Mutating an antibody Fv against a Bdellovibrionota glutathione S-transferase N-terminal domain-containing protein

The target is a glutathione S-transferase N-terminal domain-containing protein from Bdellovibrionota, possibly a single domain of it: MKKLELYFFPQCPYCQIVESALRVTGLENSVTYYDIHDEPHRKEELIKMTGRGTVPCLVIDGKPMHESRDIADWLHKYAKEIAHGGDQVSGN

The starting Fv, with VH and VL each numbered sequentially along the chain: VH: EVQLVQSGAEVKKPGESLRISCKGSGYNFTDYSLSWVRQMPGKGLEWMGRISLKEDITNYSPSFQGHVTLSADKSISTAYLQWSSLKASDTAIYYCARDGDSDGGELASWGQGTLVTVSS VL: DIQMTQSPSSLSASVGDRVTITCRASQSINIFLNWYQQKPGKAPKLLIYAASTLQSGVPSRFSGRLSGTDFTLTISSLQPEDFATYYCQQDFLYPYTFGQGTKVEIK

The predicted pose of the binder on its target:
Amino acid sequence: MKKLELYFFPQCPYCQIVESALRVTGLENSVTYYDIHDEPHRKEELIKMTGRGTVPCLVIDGKPMHESRDIADWLHKYAKEIAHGGDQVSGN
Amino acid sequence: EVQLVQSGAEVKKPGESLRISCKGSGYNFTDYSLSWVRQMPGKGLEWMGRISLKEDITNYSPSFQGHVTLSADKSISTAYLQWSSLKASDTAIYYCARDGDSDGGELASWGQGTLVTVSS
Amino acid sequence: DIQMTQSPSSLSASVGDRVTITCRASQSINIFLNWYQQKPGKAPKLLIYAASTLQSGVPSRFSGRLSGTDFTLTISSLQPEDFATYYCQQDFLYPYTFGQGTKVEIK
């Protein structure tokens, strides 16, 4: 299983694309959520990591992905991969 | 100038295979996703699926999953819609369309359409 | 799947009329609704994306608004070239879905 961290804020329209993709793919409990408005130091982390404070940003095993469409496409792909009976990713 | 030029009209019989094409020009082909949209005679628009050329990811509408295949040849800036076994209900106009410049999935540029007629 | 219910199915109008077309989403789609125009024998053309943003090259007489899950396309003063079929489409969740269309005809 990959480590997934989402930088977002609730009223962000493009963040809602990602949150809805997480819900429909069954991954919403597999993600750590960082609300950059509720926790301002998370925005500082995002800027240090990526050079910009734009959301949504999904961090996949430490690698950031911006753009809500790219994130949603990746989530759909990932959900299909793990639905193949818990493939070799975890080794268990 | 962004252009999407589709292959010509097809007349086929049920059970035959078919691949139609959509050639993009006037932009960097791999930077944008392409969708395919069906329009049955006298009917509205139906989204069939989308191929992300940047991420090499395809998403299908459930109505078309397993019936059609989306693919592309990036070396010639061409996307494909393919059937392994056509049905009479596949008679329609098929459009390819490119995403716009926003972060959404709006279909900003369209091909001219390919009429596919499937009859026994 | 998210259903898009468009109304009316057709309308008759005169040049210069103000025309309003409504599209309702079966669930929240935030701002992620697009409007297209299609003339007979032609490909659809994007008019508005993100509910209210006018596509480049589209005349300012076209506008979009939203309230909750209700979306409207307005043509402030109908022109001869505006007689066409109009479709709404959501791009919030896969599968993307279109409304059934609204045909705008000459009265």

Every structure and outcome here comes from a prediction model, and none has been measured in a binding experiment.

The first mutant changes VH arginine 50 to valine, in CDR-H2, and ranks far worse than the starting design. Arg50 forms a salt bridge with target Asp73 and lies against target Arg69, despite their shared positive charge. With valine, the model cannot place the Fv reliably. A short, uncharged side chain cannot pair with Asp73, and that loss probably outweighs any relief from separating the arginines. The starting design remains the running best.

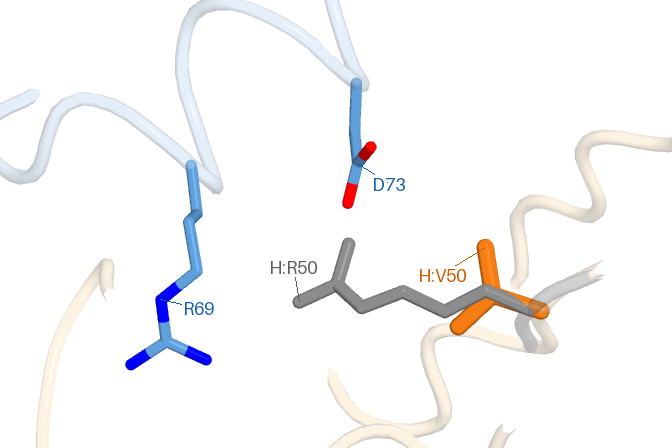
VH arginine 50 to valine, overlaid on the earlier pose near target Arg69 and Asp73, with the old side chain gray, the new one orange and target residues blue. Dashes in these pictures mark polar contacts in a single prediction; a bond that most other predictions lack is treated as absent in the text.

Changing VL phenylalanine 92 to tyrosine, in CDR-L3, makes the Fv much less likely to bind, by the model. Phe92 rests against Gln16, Ile17 and Ser20 on a target helix, whereas the mutant has no dependable docking position. Tyrosine adds only a hydroxyl, so the ring may occupy a spot with little room for a polar tip. The mutation is dropped.

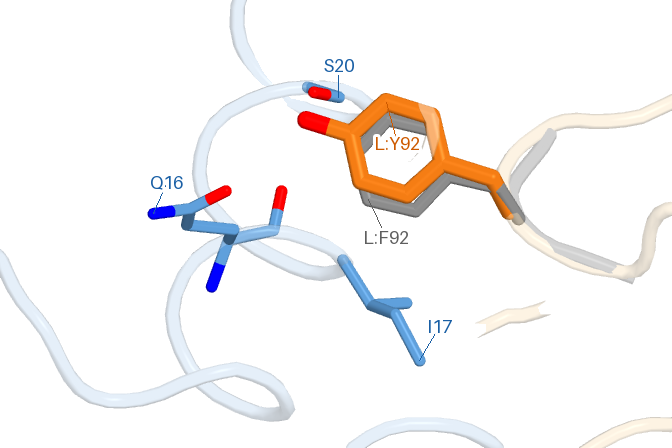
VL phenylalanine 92 to tyrosine, superimposed on the earlier pose beside target Gln16, Ile17 and Ser20.

With VH threonine 58 to tryptophan, in CDR-H2, the ranking stays about level. Thr58 only grazes target Lys80, and the mutant makes a backbone hydrogen bond to it. That bond does not use the indole ring, so the extra bulk seems to find nothing useful to do. The running best keeps threonine.

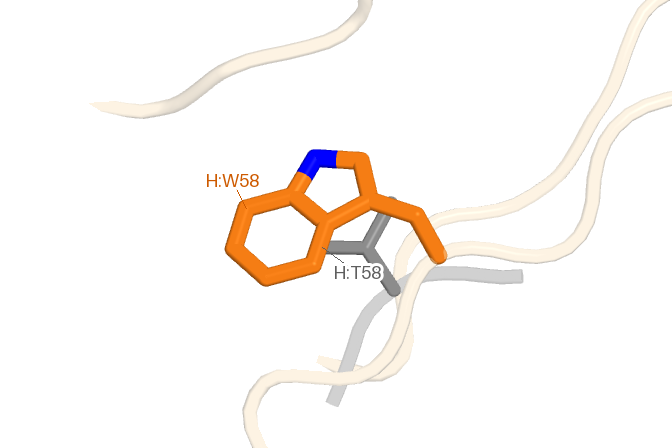
VH threonine 58 to tryptophan, with no target residue near enough to draw.

VH glycine 100 to leucine, in CDR-H3, ranks far below the running best. Gly100 has only marginal contact with target Arg69, and the leucine mutant yields no trustworthy complex. So small a contact does not explain the drop. Glycine permits backbone shapes that other residues resist, and it may help this loop arrange Asp99, Ser102 and Gly104 around Arg69. Glycine stays.

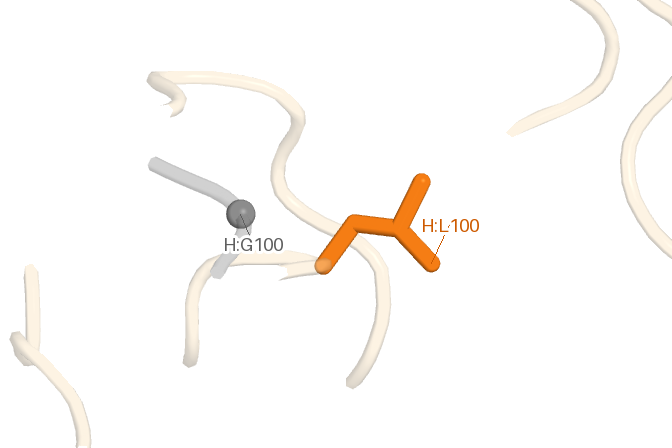
VH glycine 100 to leucine, with no target residue within drawing range.

The next mutant, VL asparagine 30 to glutamine in CDR-L1, is less likely to bind, by the model. Asn30 sits against target Pro13 and hydrogen bonds to target Gln16. With glutamine, the placement of the Fv becomes uncertain. The amide is the same but reaches one carbon farther, which suggests that length matters here as well as polarity. Asparagine is retained.

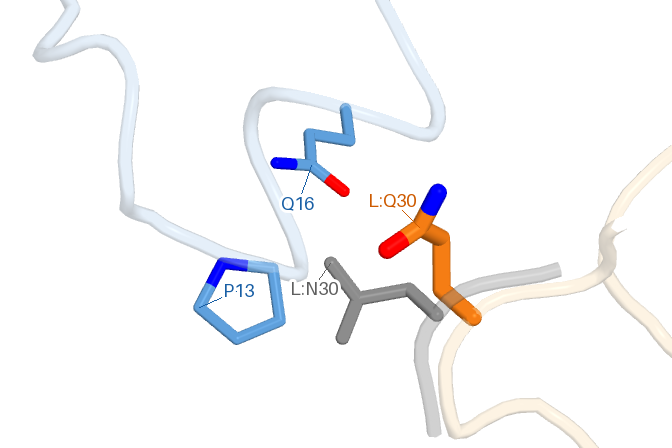
VL asparagine 30 to glutamine, shown with target Pro13 and Gln16.

For VL leucine 93 to lysine, in CDR-L3, the ranking is far worse. Leu93 covers target Ser20 and Val24, and the model settles on no clear binding mode once it is replaced. Lysine probably suits this patch poorly because it trades a branched hydrocarbon for a flexible chain whose charge neither neighbor can balance. The running best is unchanged.

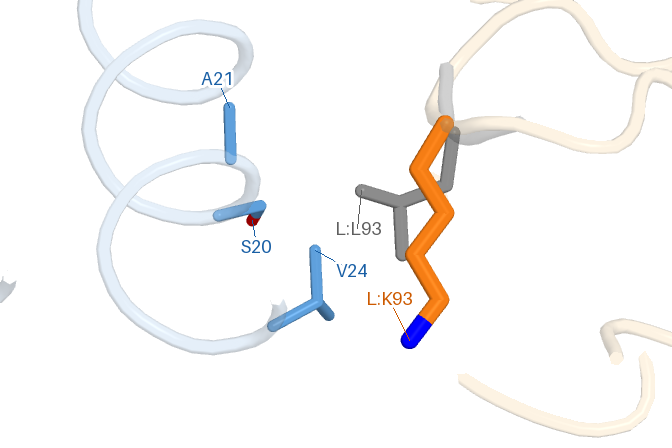
VL leucine 93 to lysine, overlaid on the earlier pose with target Ser20, Ala21 and Val24.

Replacing VH glutamate 55 with tyrosine, in CDR-H2, makes the Fv more likely to bind, by the model. Glu55 holds a negative charge close to target Asp70, which is also negative. Tyr55 is neutral and lies against both Asp70 and target Met65. The gain could come from ending the repulsion, from the new ring contacts, or from both. This mutant becomes the running best, and Tyr55 is carried forward.

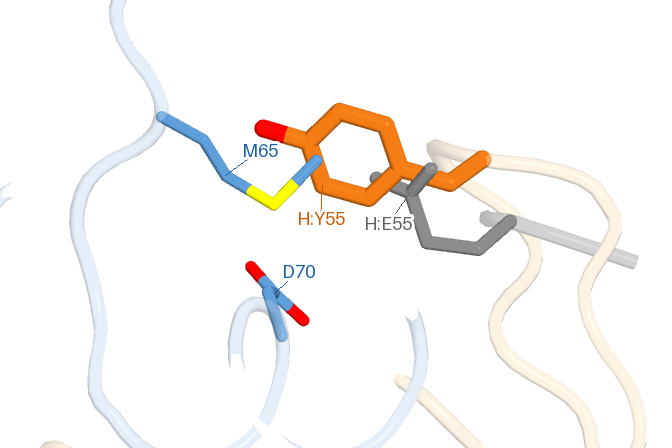
VH glutamate 55 to tyrosine, next to target Met65 and Asp70.

On that background, VH serine 52 to phenylalanine, also in CDR-H2, ranks far worse. Ser52 just brushes target Asp73, and the phenylalanine mutant cannot be docked with any certainty. A large nonpolar ring may crowd the place where VH Arg50 and Asn59 engage Asp73. Light contact need not mean spare room. Serine stays.

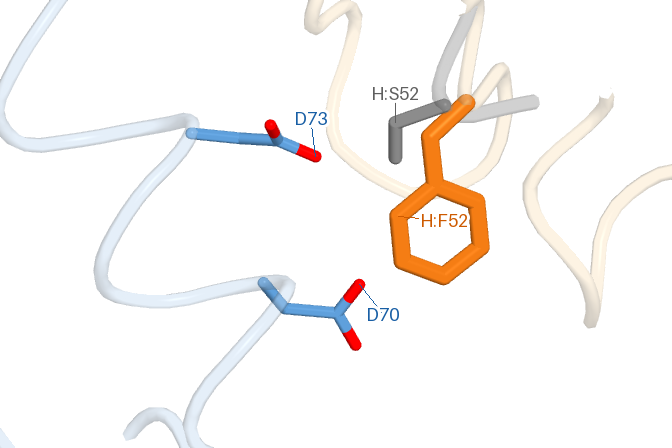
VH serine 52 to phenylalanine, superimposed on the earlier pose near target Asp70 and Asp73.

VH tyrosine 55 to threonine is about as likely to bind as the running best, by the model. The ring's contacts with target Met65 and Asp70 give way to a faint touch on Asp70 alone. Since a small neutral residue does about as well as a large one, the earlier gain probably came mostly from removing glutamate's charge. The running best keeps Tyr55.

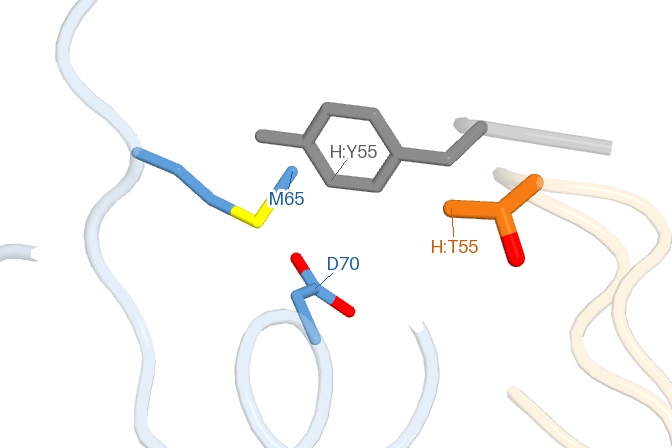
VH tyrosine 55 to threonine, shown with target Met65 and Asp70.

Mutating VH aspartate 103 to leucine, in CDR-H3, gives a worse ranking. Asp103 lies against target Tyr14 and Glu67 and makes a backbone hydrogen bond with target Ser68, while Leu103 only skims target Arg69. The mutation removes a like-charge pairing with Glu67, but the useful contacts go with it. Unlike Glu55, this acid appears to contribute more than its repulsion costs, and it is kept.

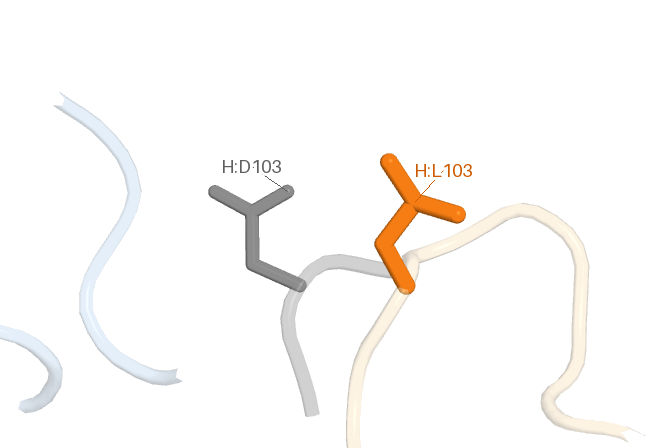
VH aspartate 103 to leucine, with the earlier binder overlaid on the new pose and no target residue near enough to draw.

VL phenylalanine 32 to isoleucine, in CDR-L1, is far less likely to bind, by the model. Phe32 spans target Pro13, Tyr14 and Ile17. Ile32 keeps Pro13 and Ile17 but loses Tyr14, and the Fv moves on the target. VH Arg50 draws away from target Arg69 and gains a salt bridge to target Asp70, to which VH Ser52 now hydrogen bonds. VH Asp101 takes over from Asp103 against Tyr14, and VH Ile57 leaves target Lys77. The new polar contacts do not rescue the mutant, suggesting that the flat ring helps set the position of the whole Fv. Phe32 stays.

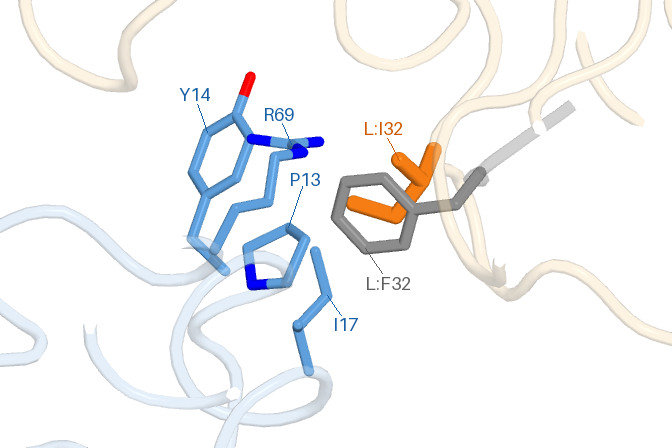
VL phenylalanine 32 to isoleucine, among target Pro13, Tyr14, Ile17 and Arg69.

VL phenylalanine 92 to tyrosine, now made in the design carrying VH Tyr55, ranks worse than the running best. This time the model does place the Fv. Tyr92 hydrogen bonds to target Ser20, but the close fit against Gln16, Ile17 and Ser20 is gone, as is the hydrogen bond from VH Asn59 to target Asp73. The new bond seems a poor exchange for a well-seated ring, and the mutation is again dropped.

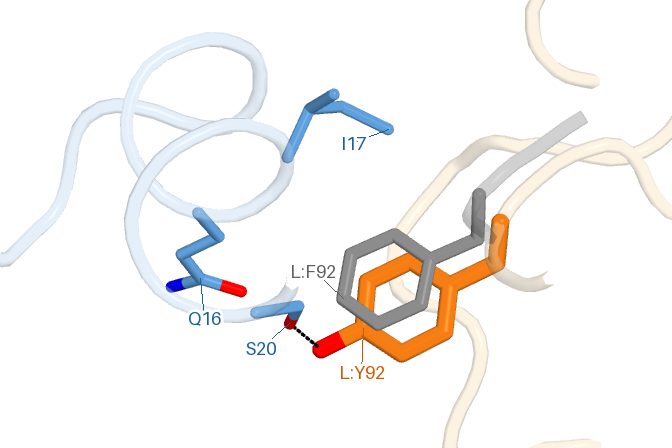
VL phenylalanine 92 to tyrosine, beside target Gln16, Ile17 and Ser20.

With VL phenylalanine 32 to methionine, the Fv ranks far worse. The contacts with target Pro13, Tyr14 and Ile17 give way to a complex the model cannot resolve reliably. Methionine is flexible and isoleucine is branched, and both are nonpolar, yet neither stands in for phenylalanine. The site seems to need a broad aromatic face, so Phe32 remains.

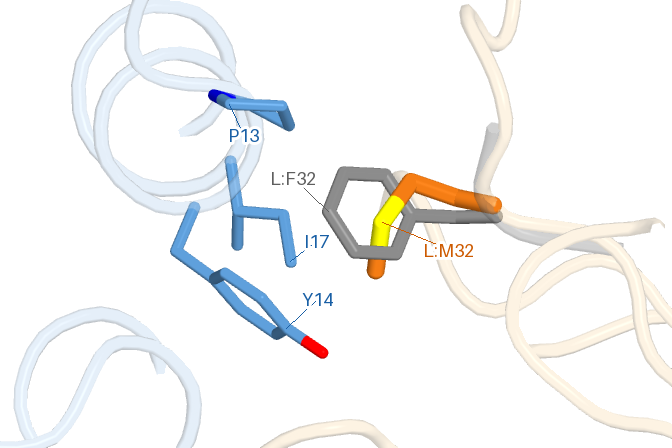
VL phenylalanine 32 to methionine, overlaid on the earlier pose with target Pro13, Tyr14 and Ile17.

By the model, VL phenylalanine 92 to threonine is less likely to bind. Thr92 loses target Gln16 and only just reaches Ile17 and Ser20. Threonine is probably too small to cover this stretch of helix, while tyrosine has the size but adds a polar tip. Together they point to a large, fully nonpolar side chain, and the running best keeps phenylalanine.

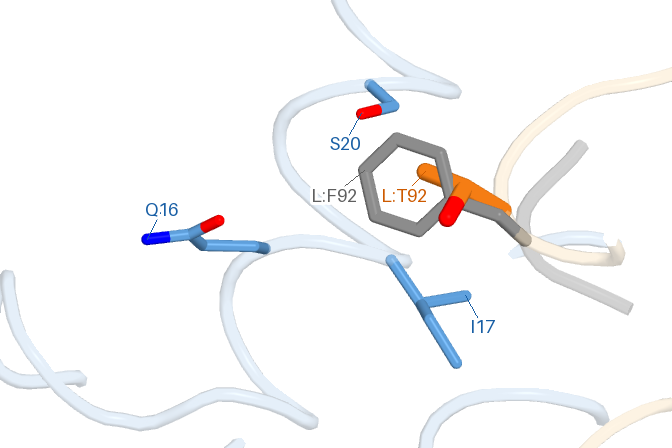
VL phenylalanine 92 to threonine, shown with target Gln16, Ile17 and Ser20.

VH alanine 108 to glutamate, in CDR-H3, ranks better. Neither residue makes a consistent contact with the target, and the differences appear around target Arg69 instead. VH Asp103 gains a backbone hydrogen bond to it, VL Asp91 comes to lie against it, and VH Arg50 no longer sits close to its positive charge. The effect looks indirect, perhaps through loop shape or a more negative local charge, though the contacts do not establish the cause. Glu108 joins Tyr55 in the new running best.

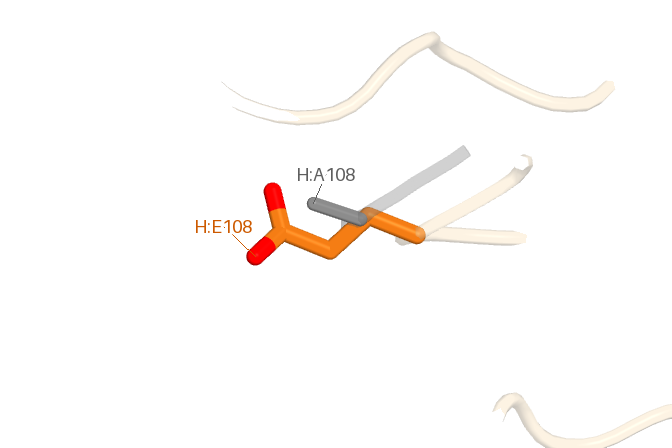
VH alanine 108 to glutamate, with no target residue close enough to show.

Changing VL tyrosine 96 to arginine, in CDR-L3, leaves the ranking much the same. Tyr96 hydrogen bonds to target Arg69, whereas Arg96 puts a positive charge next to it, and VL Asp91 loses its close fit against Arg69. These changes look unfavorable, so the contacts do not explain the level result. The mutation is not carried forward.

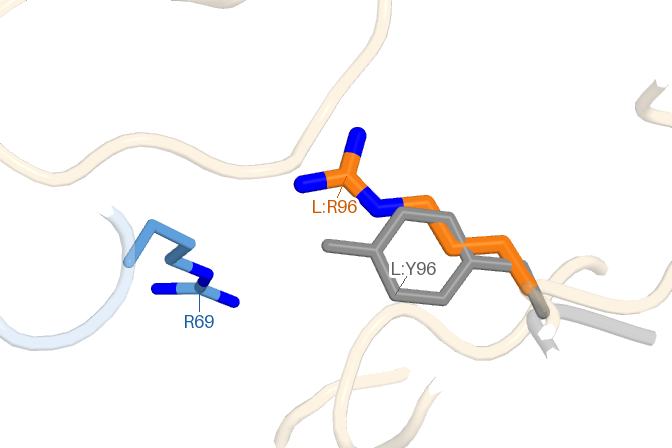
VL tyrosine 96 to arginine, next to target Arg69.

The best design overall carries VH glutamate 55 to tyrosine and VH alanine 108 to glutamate. It ranks far better than the start, and the model is moderately confident of its interface.

Its sequence is: VH: EVQLVQSGAEVKKPGESLRISCKGSGYNFTDYSLSWVRQMPGKGLEWMGRISLKYDITNYSPSFQGHVTLSADKSISTAYLQWSSLKASDTAIYYCARDGDSDGGELESWGQGTLVTVSS VL: DIQMTQSPSSLSASVGDRVTITCRASQSINIFLNWYQQKPGKAPKLLIYAASTLQSGVPSRFSGRLSGTDFTLTISSLQPEDFATYYCQQDFLYPYTFGQGTKVEIK

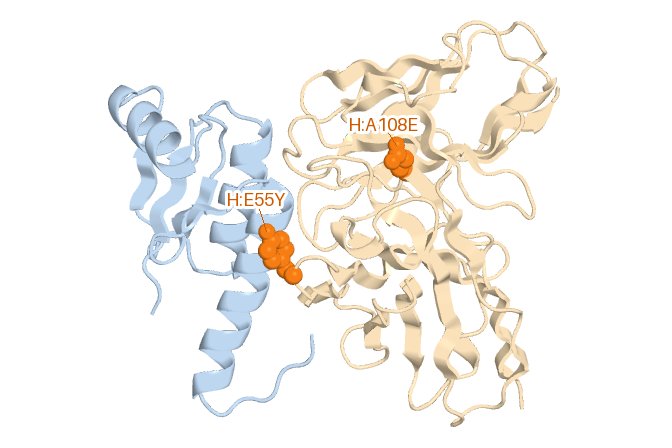
The whole final complex, with the target pale blue, the binder pale orange and the side chains that differ from the start as orange spheres.

Against the target surface from Pro13 to Val24, the predictions favor closely fitted, mostly nonpolar VL side chains. They prefer phenylalanine at VL 32 over Pro13, Tyr14 and Ile17, phenylalanine at VL 92 against Gln16, Ile17 and Ser20, and leucine at VL 93 on Ser20 and Val24. The short amide of VL Asn30 suits Gln16.

Around target Ser68, Arg69 and Asp73, they favor charged and hydrogen-bonding partners. VH Arg50 forms a salt bridge with Asp73, supported by hydrogen bonds from VH Asn59 and VL Tyr94, and VH Asp103 bonds to Ser68 and Arg69. VL Asp91 forms a salt bridge with Arg69 in the final model, although it was not itself mutated. A neutral residue at VH 55, large or small, is preferred beside Asp70, and glutamate at VH 108 helps without steady contact.

The predictions disfavor an acid at VH 55, bulk at VH 52 or VH 100, a longer amide at VL 30, loss of the ring at VL 32 or VL 92, an added hydroxyl at VL 92 and lysine at VL 93. They also weigh against trading VH Arg50 or Asp103 for a nonpolar residue, even where that would remove a clash of like charges.